# Editing a nanobody against a bacterial PIN family protein

The target is a bacterial protein of the PIN family, the putative toxin of a toxin-antitoxin system.

Target sequence: MKVVLDTNIYAAAFATRGLCCDVYETCLSNHSIVIGMEILKEIRKVFSKKLKMPDEIIDRIIELIKSSCEIVIPAVIEKRVCRDHTDLHVIGTAVAGRVDCLVTGDSDLLTLHKYKWIEILSPREFWDRLSG

The site combines helical residues (Ala13 to Ala15, Cys21, Tyr24, Glu25, Lys50, Leu51, Glu56, Ile57, Arg60 and Ile61) with loop residues (Thr16, Arg17 and Lys52 to Pro54), mixing nonpolar surface with charged side chains.

Starting nanobody: QVQLVETGGGLVQPGGSLRLSCAASGFNITDVIIGWARQVPGKGLEWVSYIDFFDLIYYQDSVKGRFTISRDNAKSTVYLQMNSLKPEDTAVYYCATAKSYLDITTGMDSWGQGTQVTVSS

Modelled complex:
């Protein structure tokens, strides 16, 4: 399965051991992850400002993500798709990567349920689908 | 019962070496951020080095190139190899854990009794 993980999934995954950590690890092992440069920029900001990670740790996490993910340029998405226009690049990344799933905790994205062929799932919904 | 037991401290001359060990029990050391913090006289507690959930390692600038942290998951043990020791490294060294990066500066979840390292001629 090809997936896009939203910024807050990465934030939770690298902050503490939990569901998002498990989601990230299974995607690395058994699936394909697509990421865009805008998501990478957001990840760096969240790690620095919210999580207070040292810069050298952030740099190594960014290198890990880049080496393990397919990097794409986000497609342009119409502004009316999301109330929060800052989320458009996440959908654009999923379209450009032709992914199966977009995994997010963002309620605005989750209320779409689907965009084109892309299913929009919470971390719990994604995990439960894999477990059957 | 979470327990952390430090050993290996002592008195050394400047330029000397020590190896600290931390035996951990009651939890899986790969589920936490774990490492070494020190209490320098007249200063607060500060992280010296730690290993996170993805085996990423942090070193404080003052010890980079001189100290090496390692972890033996099978023995539930964390080590700190301290080389080229300086008088400024004199402190009580604690093995410590944090459950998240949000807690790393304010909320060591557990720590041991500490081991004294004294660097003096």
């Amino acid at each position: 399965m090809k997936v896009v993980l939203d910024t807050n999934i990465y934030a939770a995954a690298f902050a503490t051991r939990g569901l998002c950590c498990d989601v990230y690890e299974t995607c690395l092992s058994n699936h394909s992850i697509v990421i865009g440069m805008e998501i990478l920029k957001e990840i760096r900001k969240v790690f620095s400002k919210k999580l207070k990670m040292p810069d050298e740790i952030i740099d190594r996490i960014i290198e890990l993500i880049k080496s393990s993910c397919e990097i794409v340029i986000p497609a342009v998405i119409e502004k009316r798709v999301c109330r929060d226009h800052t989320d458009l690049h996440v959908i654009g990344t999923a379209v450009a990567g032709r992914v199966d799933c977009l995994v997010t905790g963002d309620s605005d994205l989750l209320t779409l349920h689907k965009y084109k062929w892309i299913e929009i799932l919470s971390p719990r919904e994604f995990w439960d689908r894999l477990s059957g | 019962q979470v327990q952390l037991v430090e050993t290996g401290g002592g008195l050394v001359q400047p330029g000397g070496s020590l190896r600290l060990s931390c035996a951990a029990s009651g939890f899986n050391i790969t589920d936490v951020i774990i490492g070494w913090a020190r209490q320098v006289p007249g200063k607060g507690l500060e992280w010296v080095s730690y290993i996170d959930f993805f085996d990423l390692i942090y070193y404080q600038d003052s010890v980079k190139g001189r100290f090496t942290i390692s972890r033996d998951n099978a023995k539930s043990t964390v080590y700190l190899q301290m080389n080229s020791l300086k008088p400024e490294d004199t402190a009580v060294y604690y093995c410590a854990t944090a459950k998240s990066y949000l807690d790393i500066t304010t909320g060591m979840d557990s720590w041991g009794q500490g081991t004294q390292v004294t660097v003096s001629s």

Residues are numbered sequentially along each chain, without an antibody numbering scheme. Every structure and binding effect here is a computer prediction, not a lab measurement. Each variant is made from, and compared with, the best design so far, called the working design.

Variant 1. Leu56Asn, in the binder's CDR2, leaves predicted binding about unchanged. The leucine lies against target Ile57, Arg60 and Ile61, while asparagine reaches only Ile57, and binder Tyr58 loses its own contact with Ile57. That nonpolar packing appears dispensable. The starting design remains the working design.

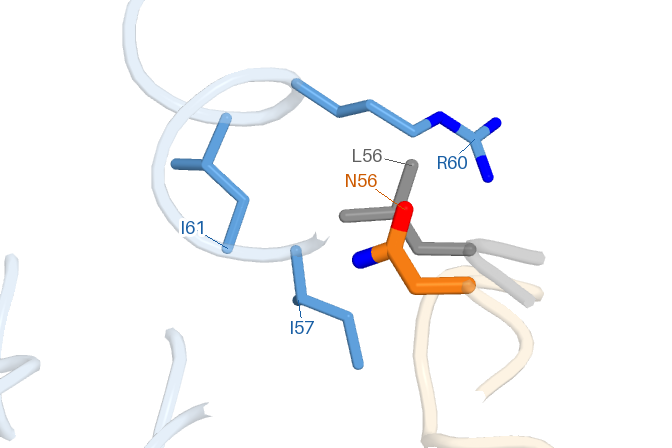
Leu56Asn beside target Ile57, Arg60 and Ile61, with the old side chain gray, the new one orange and target residues blue. These views use one predicted model apiece and draw its polar contacts as dashes; the text goes by what most predictions agree on, which may be fewer bonds.

Variant 2. With Leu56His, predicted binding is reduced. The model cannot place this variant reliably, so its contacts are unknown. Since polar asparagine is tolerated here, the bulkier ring may be what fits poorly beside target Ile57, Arg60 and Ile61. Leu56 stays.

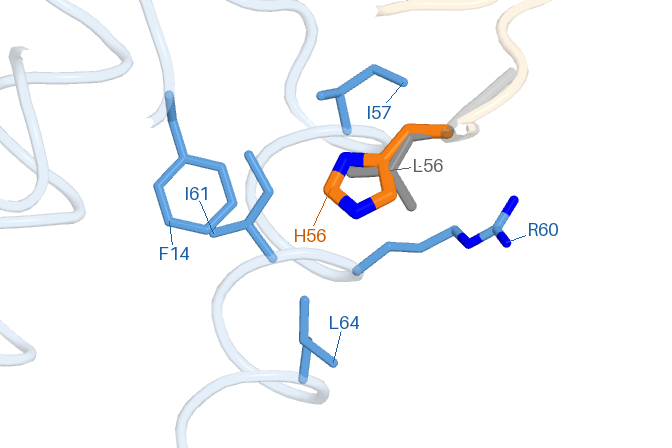
Leu56His overlaid on the earlier pose, near target Ile57, Arg60 and Ile61.

Variant 3. Phe54Asp, Lys99Gly and Tyr101Leu together lower predicted affinity sharply, leaving no dependable pose. In the working design, CDR2's Phe54 nestles against target Phe14, Cys21, Tyr24 and Glu25. In CDR3, Lys99 makes a backbone hydrogen bond to target Thr16, while Tyr101 pairs its backbone with Ala15 and touches Met53. Aspartate seems ill suited to a largely nonpolar patch bordered by a glutamate, but any of the edits could be responsible. None is kept.

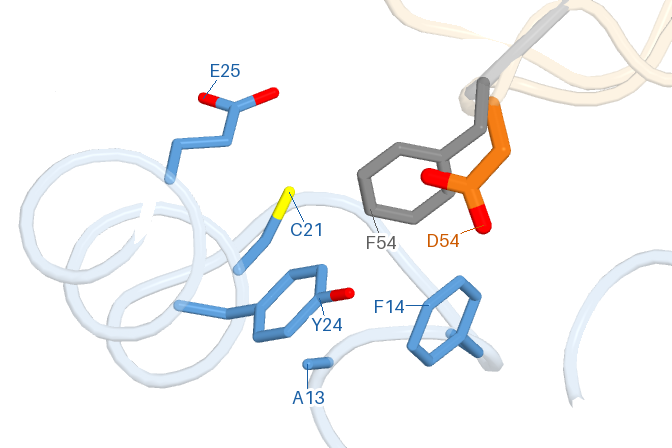
Phe54Asp overlaid on the earlier pose, among target Phe14, Cys21, Tyr24 and Glu25.

Variant 4. The combination of Phe53Leu, Phe54Trp and Tyr101Met is predicted to bind much more weakly, and its position on the target is uncertain. CDR2's Phe53 normally covers target Ala15 and Thr16. All the replacements are hydrophobic, which suggests that shape matters at one or more of these positions. The working design stands.

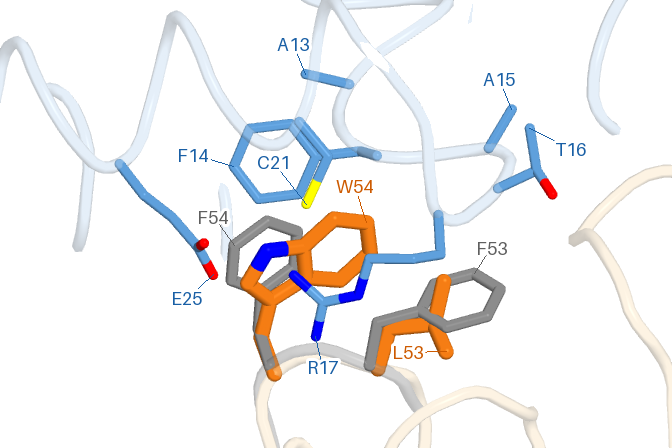
Phe54Trp and Phe53Leu overlaid on the earlier pose, near target Phe14, Ala15, Thr16 and Cys21.

Variant 5. Asp31Thr, in CDR1, underperforms in silico. The aspartate forms a salt bridge with target Arg17, which neutral threonine cannot reproduce. No reliable pose emerges, but losing the charge pair is a likely explanation. Asp31 is retained.

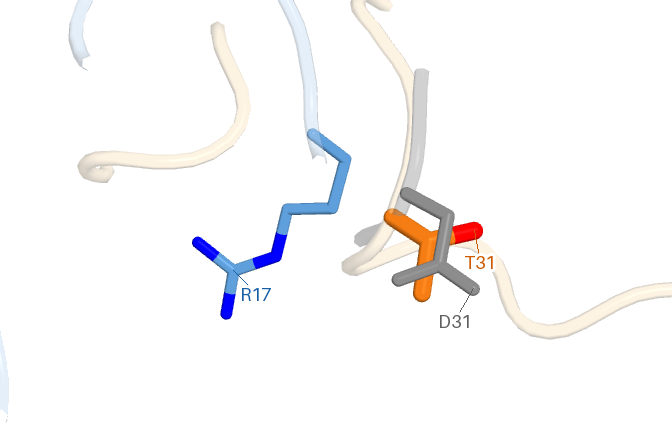
Asp31Thr next to target Arg17.

Variant 6. Leu102Tyr, in CDR3, improves predicted binding. Leucine touches only target Leu51, whereas tyrosine spans Leu51 and Ala15. Binder Phe53 also gains a backbone hydrogen bond to target Arg17. The broad ring probably covers this nonpolar surface more fully and may help seat the neighboring loop. This becomes the working design.

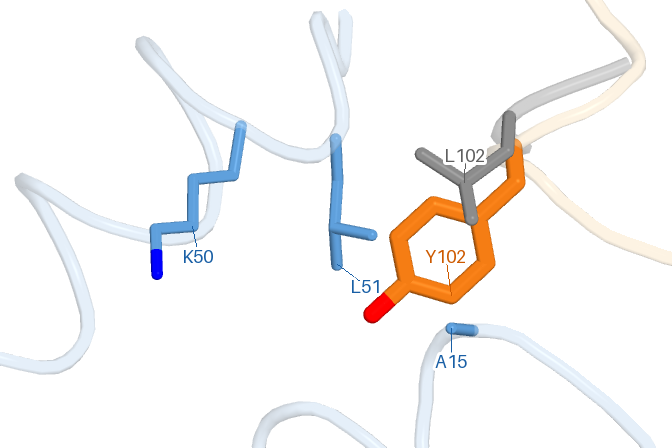
Leu102Tyr with target Ala15, Lys50 and Leu51.

Variant 7. Predicted affinity is far lower with Phe54Leu, Tyr58Arg and Thr105Ile. Besides removing the ring at 54, the edits put a charge where CDR2's Tyr58 meets target Pro54 and Ile57, and replace the CDR3 threonine resting on target Lys52. Lost aromatic packing is a plausible cause, though no trustworthy pose confirms it. All are dropped.

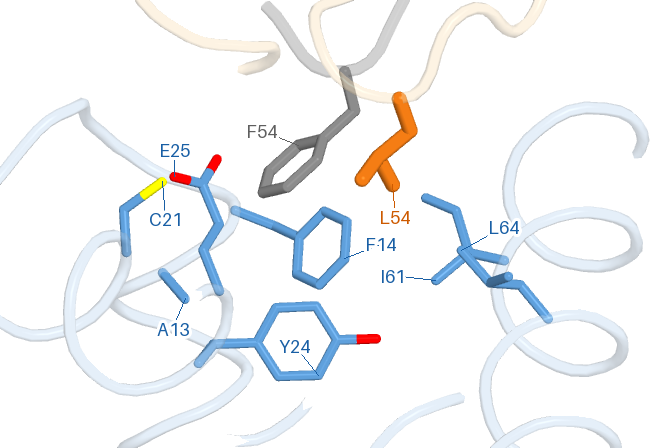
Phe54Leu among target Phe14, Cys21, Tyr24 and Glu25.

Variant 8. Leu56Asn, Tyr58Phe and Thr105Tyr are together predicted to weaken binding greatly. The model settles on no clear arrangement. Asn56 was tolerated earlier, Phe58 retains the ring that faces target Pro54 and Ile57, and Tyr105 adds bulk near target Lys52. The former contacts do not explain so large a loss, and the set is discarded.

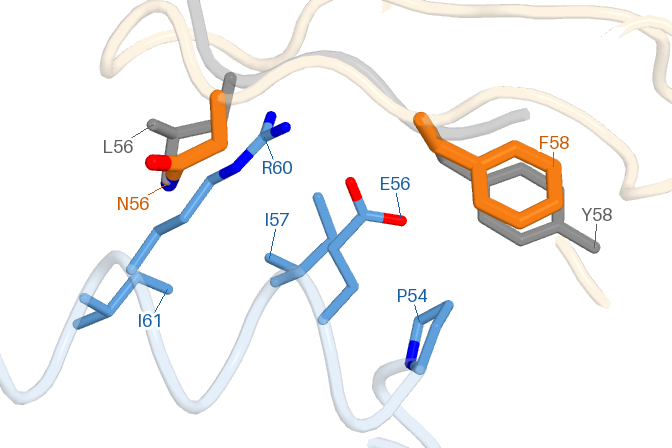
Leu56Asn and Tyr58Phe near target Pro54, Ile57, Arg60 and Ile61.

Variant 9. A variant carrying Phe54Ile, Ser100His and Tyr102Asp underperforms badly in silico and cannot be placed with confidence. It removes the ring at 54, enlarges the small CDR3 serine against target Thr16, and puts a charge where Tyr102 covers target Ala15 and Leu51. Each could disrupt close packing, and none is carried forward.

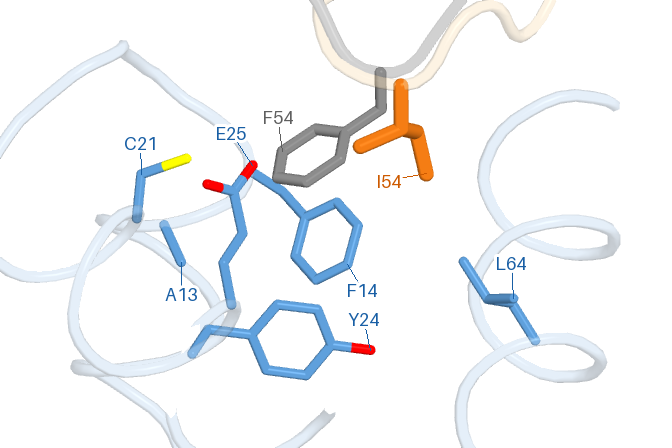
Phe54Ile among target Phe14, Cys21, Tyr24 and Glu25.

Variant 10. With Tyr58Lys, Lys99Arg and Tyr102Phe, predicted binding is greatly reduced, and the pose is unresolved. The last two edits are chemically conservative, while lysine offers target Pro54 and Ile57 a flexible, charged chain in place of a flat ring. That makes Lys58 a suspect, though its effect is not isolated. The working design is unchanged.

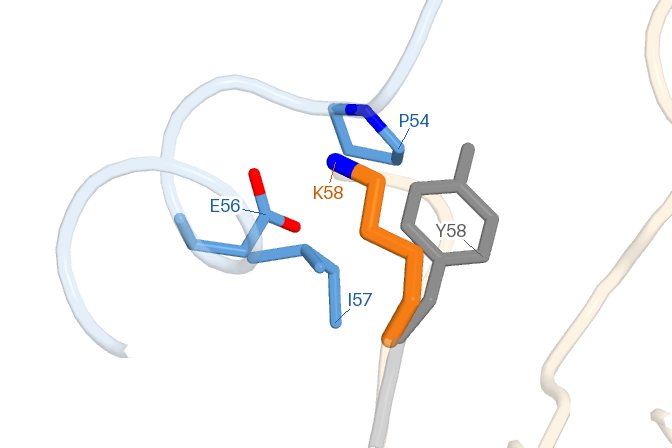
Tyr58Lys overlaid on the earlier pose, near target Pro54, Glu56 and Ile57.

Variant 11. Tyr58Phe, Tyr101Leu and Thr105Pro give much lower predicted affinity, with no reliable pose. Tyr101 had been hydrogen bonding to the backbone of target Ala15 and packing against Ala15 and Met53. Leucine could keep the backbone bond but offers less surface, and proline may bend CDR3 away from target Lys52. The edits are set aside.

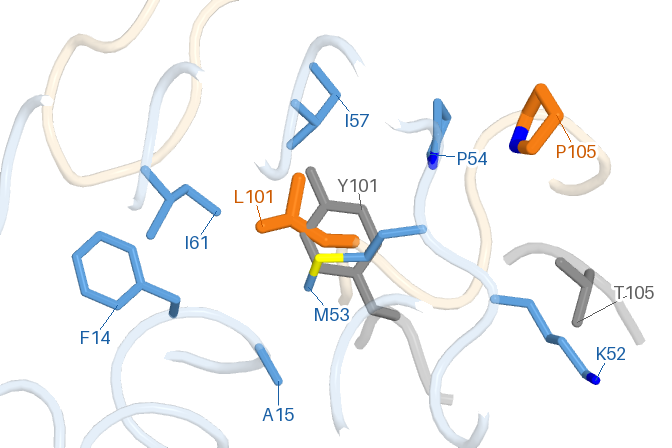
Tyr101Leu and Thr105Pro near target Ala15, Lys52 and Met53.

Variant 12. Combining Phe53Leu, Tyr59Ile and Tyr102Phe is predicted to weaken binding severely. In the working design, Phe53 lies along target Ala15, Thr16 and Arg17, while CDR2's Tyr59 only grazes target Glu56. Without a credible new pose, the loss could reflect the smaller side chain at 53, a disturbed CDR2 or the missing hydroxyl at 102. Nothing is kept.

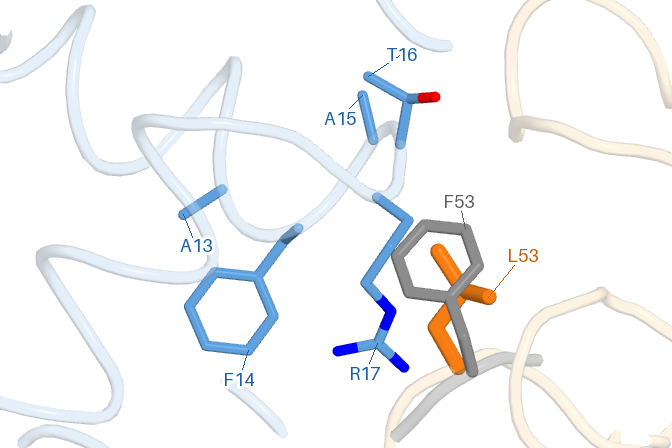
Phe53Leu beside target Ala15, Thr16 and Arg17.

Variant 13. Leu56Asn, Asp103Gly and Thr105Tyr together outperform the working design in silico. Asn56 again touches only target Ile57, Tyr105 takes over the contact with target Lys52, and CDR3 position 103 has no lasting target contact before or after. Binder Ser100 trades its packing against target Thr16 for hydrogen bonds to Thr16 and the Ala15 backbone, while Lys99 loses its bond to Thr16. Glycine may let the loop settle differently, which could explain why Asn56 and Tyr105 fare better than in variant 8, although that variant also carried Phe58. All three edits enter the working design.

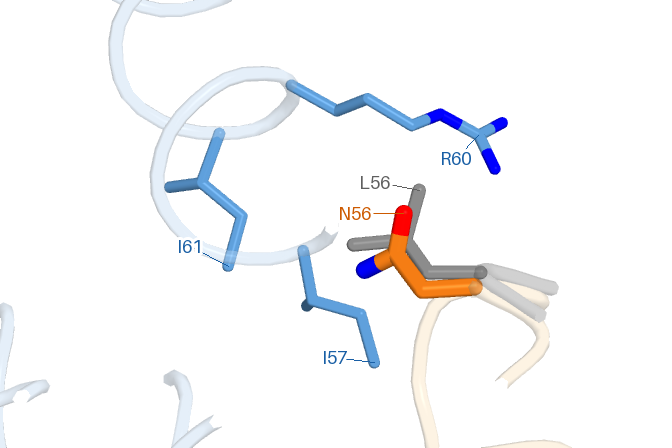
Leu56Asn beside target Ile57, Arg60 and Ile61.

Variant 14. On its own, Phe54Met is predicted to bind far more weakly, and no convincing pose is found. Methionine is hydrophobic and fairly large, but it is flexible and lacks a flat face. The patch formed by target Phe14, Cys21, Tyr24 and Glu25 seems to prefer the shape of a phenyl ring. Phe54 stays.

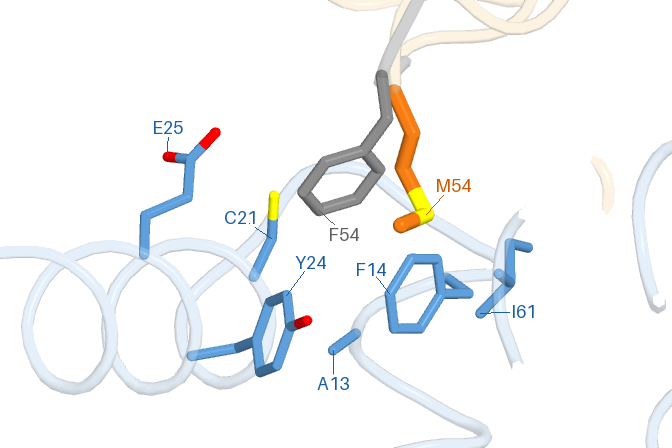
Phe54Met overlaid on the earlier pose, among target Phe14, Cys21, Tyr24 and Glu25.

Variant 15. Predicted binding is improved by Tyr58Phe together with the CDR3 edits Ala98Arg and Ile104Leu. Phe58 rests on target Pro54 just as tyrosine did, so the hydroxyl looks unnecessary. Positions 98 and 104 make no consistent target contact in either form, but binder Ser100 regains its packing against target Thr16. A subtle shift in CDR3 may be involved, though no single edit can take the credit. This is the new working design.

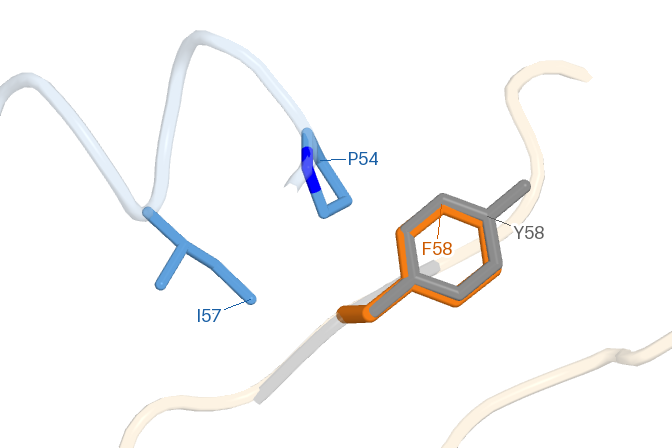
Tyr58Phe near target Pro54 and Ile57.

Variant 16. Phe54Thr lowers predicted affinity steeply and leaves the pose undetermined. Small, polar threonine probably cannot fill the space that phenylalanine occupies against target Phe14, Cys21, Tyr24 and Glu25. The edit is dropped.

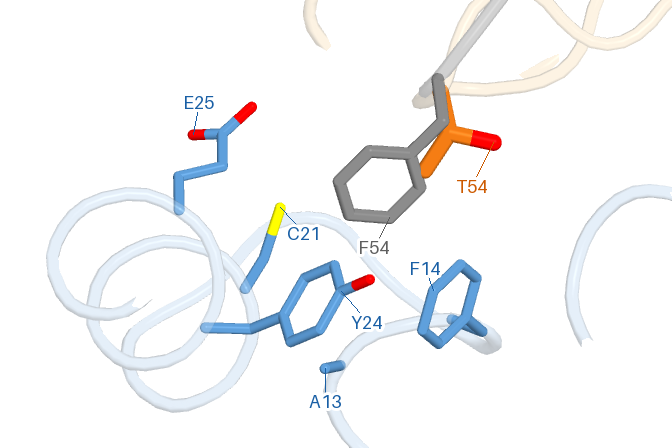
Phe54Thr overlaid on the earlier pose, among target Phe14, Cys21, Tyr24 and Glu25.

The best design overall is variant 15, which carries Leu56Asn, Tyr58Phe, Ala98Arg, Leu102Tyr, Asp103Gly, Ile104Leu and Thr105Tyr. It is predicted to bind much more tightly than the starting nanobody, with moderate confidence in the modelled interface.

Final nanobody: QVQLVETGGGLVQPGGSLRLSCAASGFNITDVIIGWARQVPGKGLEWVSYIDFFDNIFYQDSVKGRFTISRDNAKSTVYLQMNSLKPEDTAVYYCATRKSYYGLYTGMDSWGQGTQVTVSS

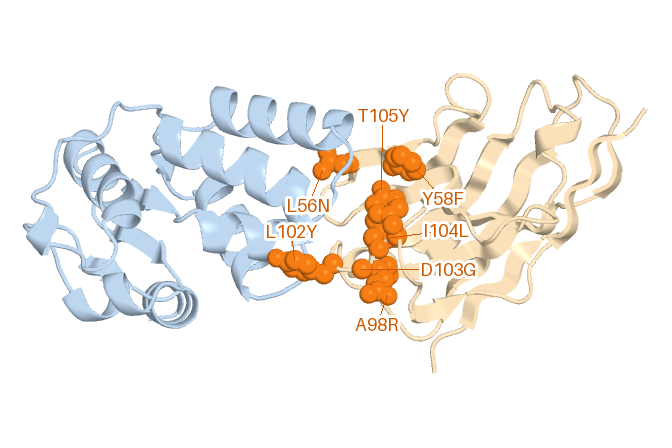
The final complex, with the target pale blue, the binder pale orange and side chains that differ from the start as orange spheres.

For this target, the predictions favor aromatic packing supported by well-placed polar contacts. The clearest preference is phenylalanine at binder position 54, against target Phe14, Cys21, Tyr24 and Glu25. Every variant replacing it fares far worse, including methionine and threonine alone. Single edits also support tyrosine over leucine at 102, by target Ala15 and Leu51, and aspartate at 31, opposite target Arg17.

Phe53, Tyr101 and a ring at 58 look worth keeping, although they were only changed alongside other residues. The final model also uses little Ser100 to hydrogen bond with target Ala15 and Thr16, Tyr105 to cover target Lys52, and framework Lys64 to form a salt bridge with target Glu56. Position 56 accepts leucine or asparagine. The predictions argue against histidine there, against neutralizing Asp31, and against trading the interface rings for aliphatic or charged side chains.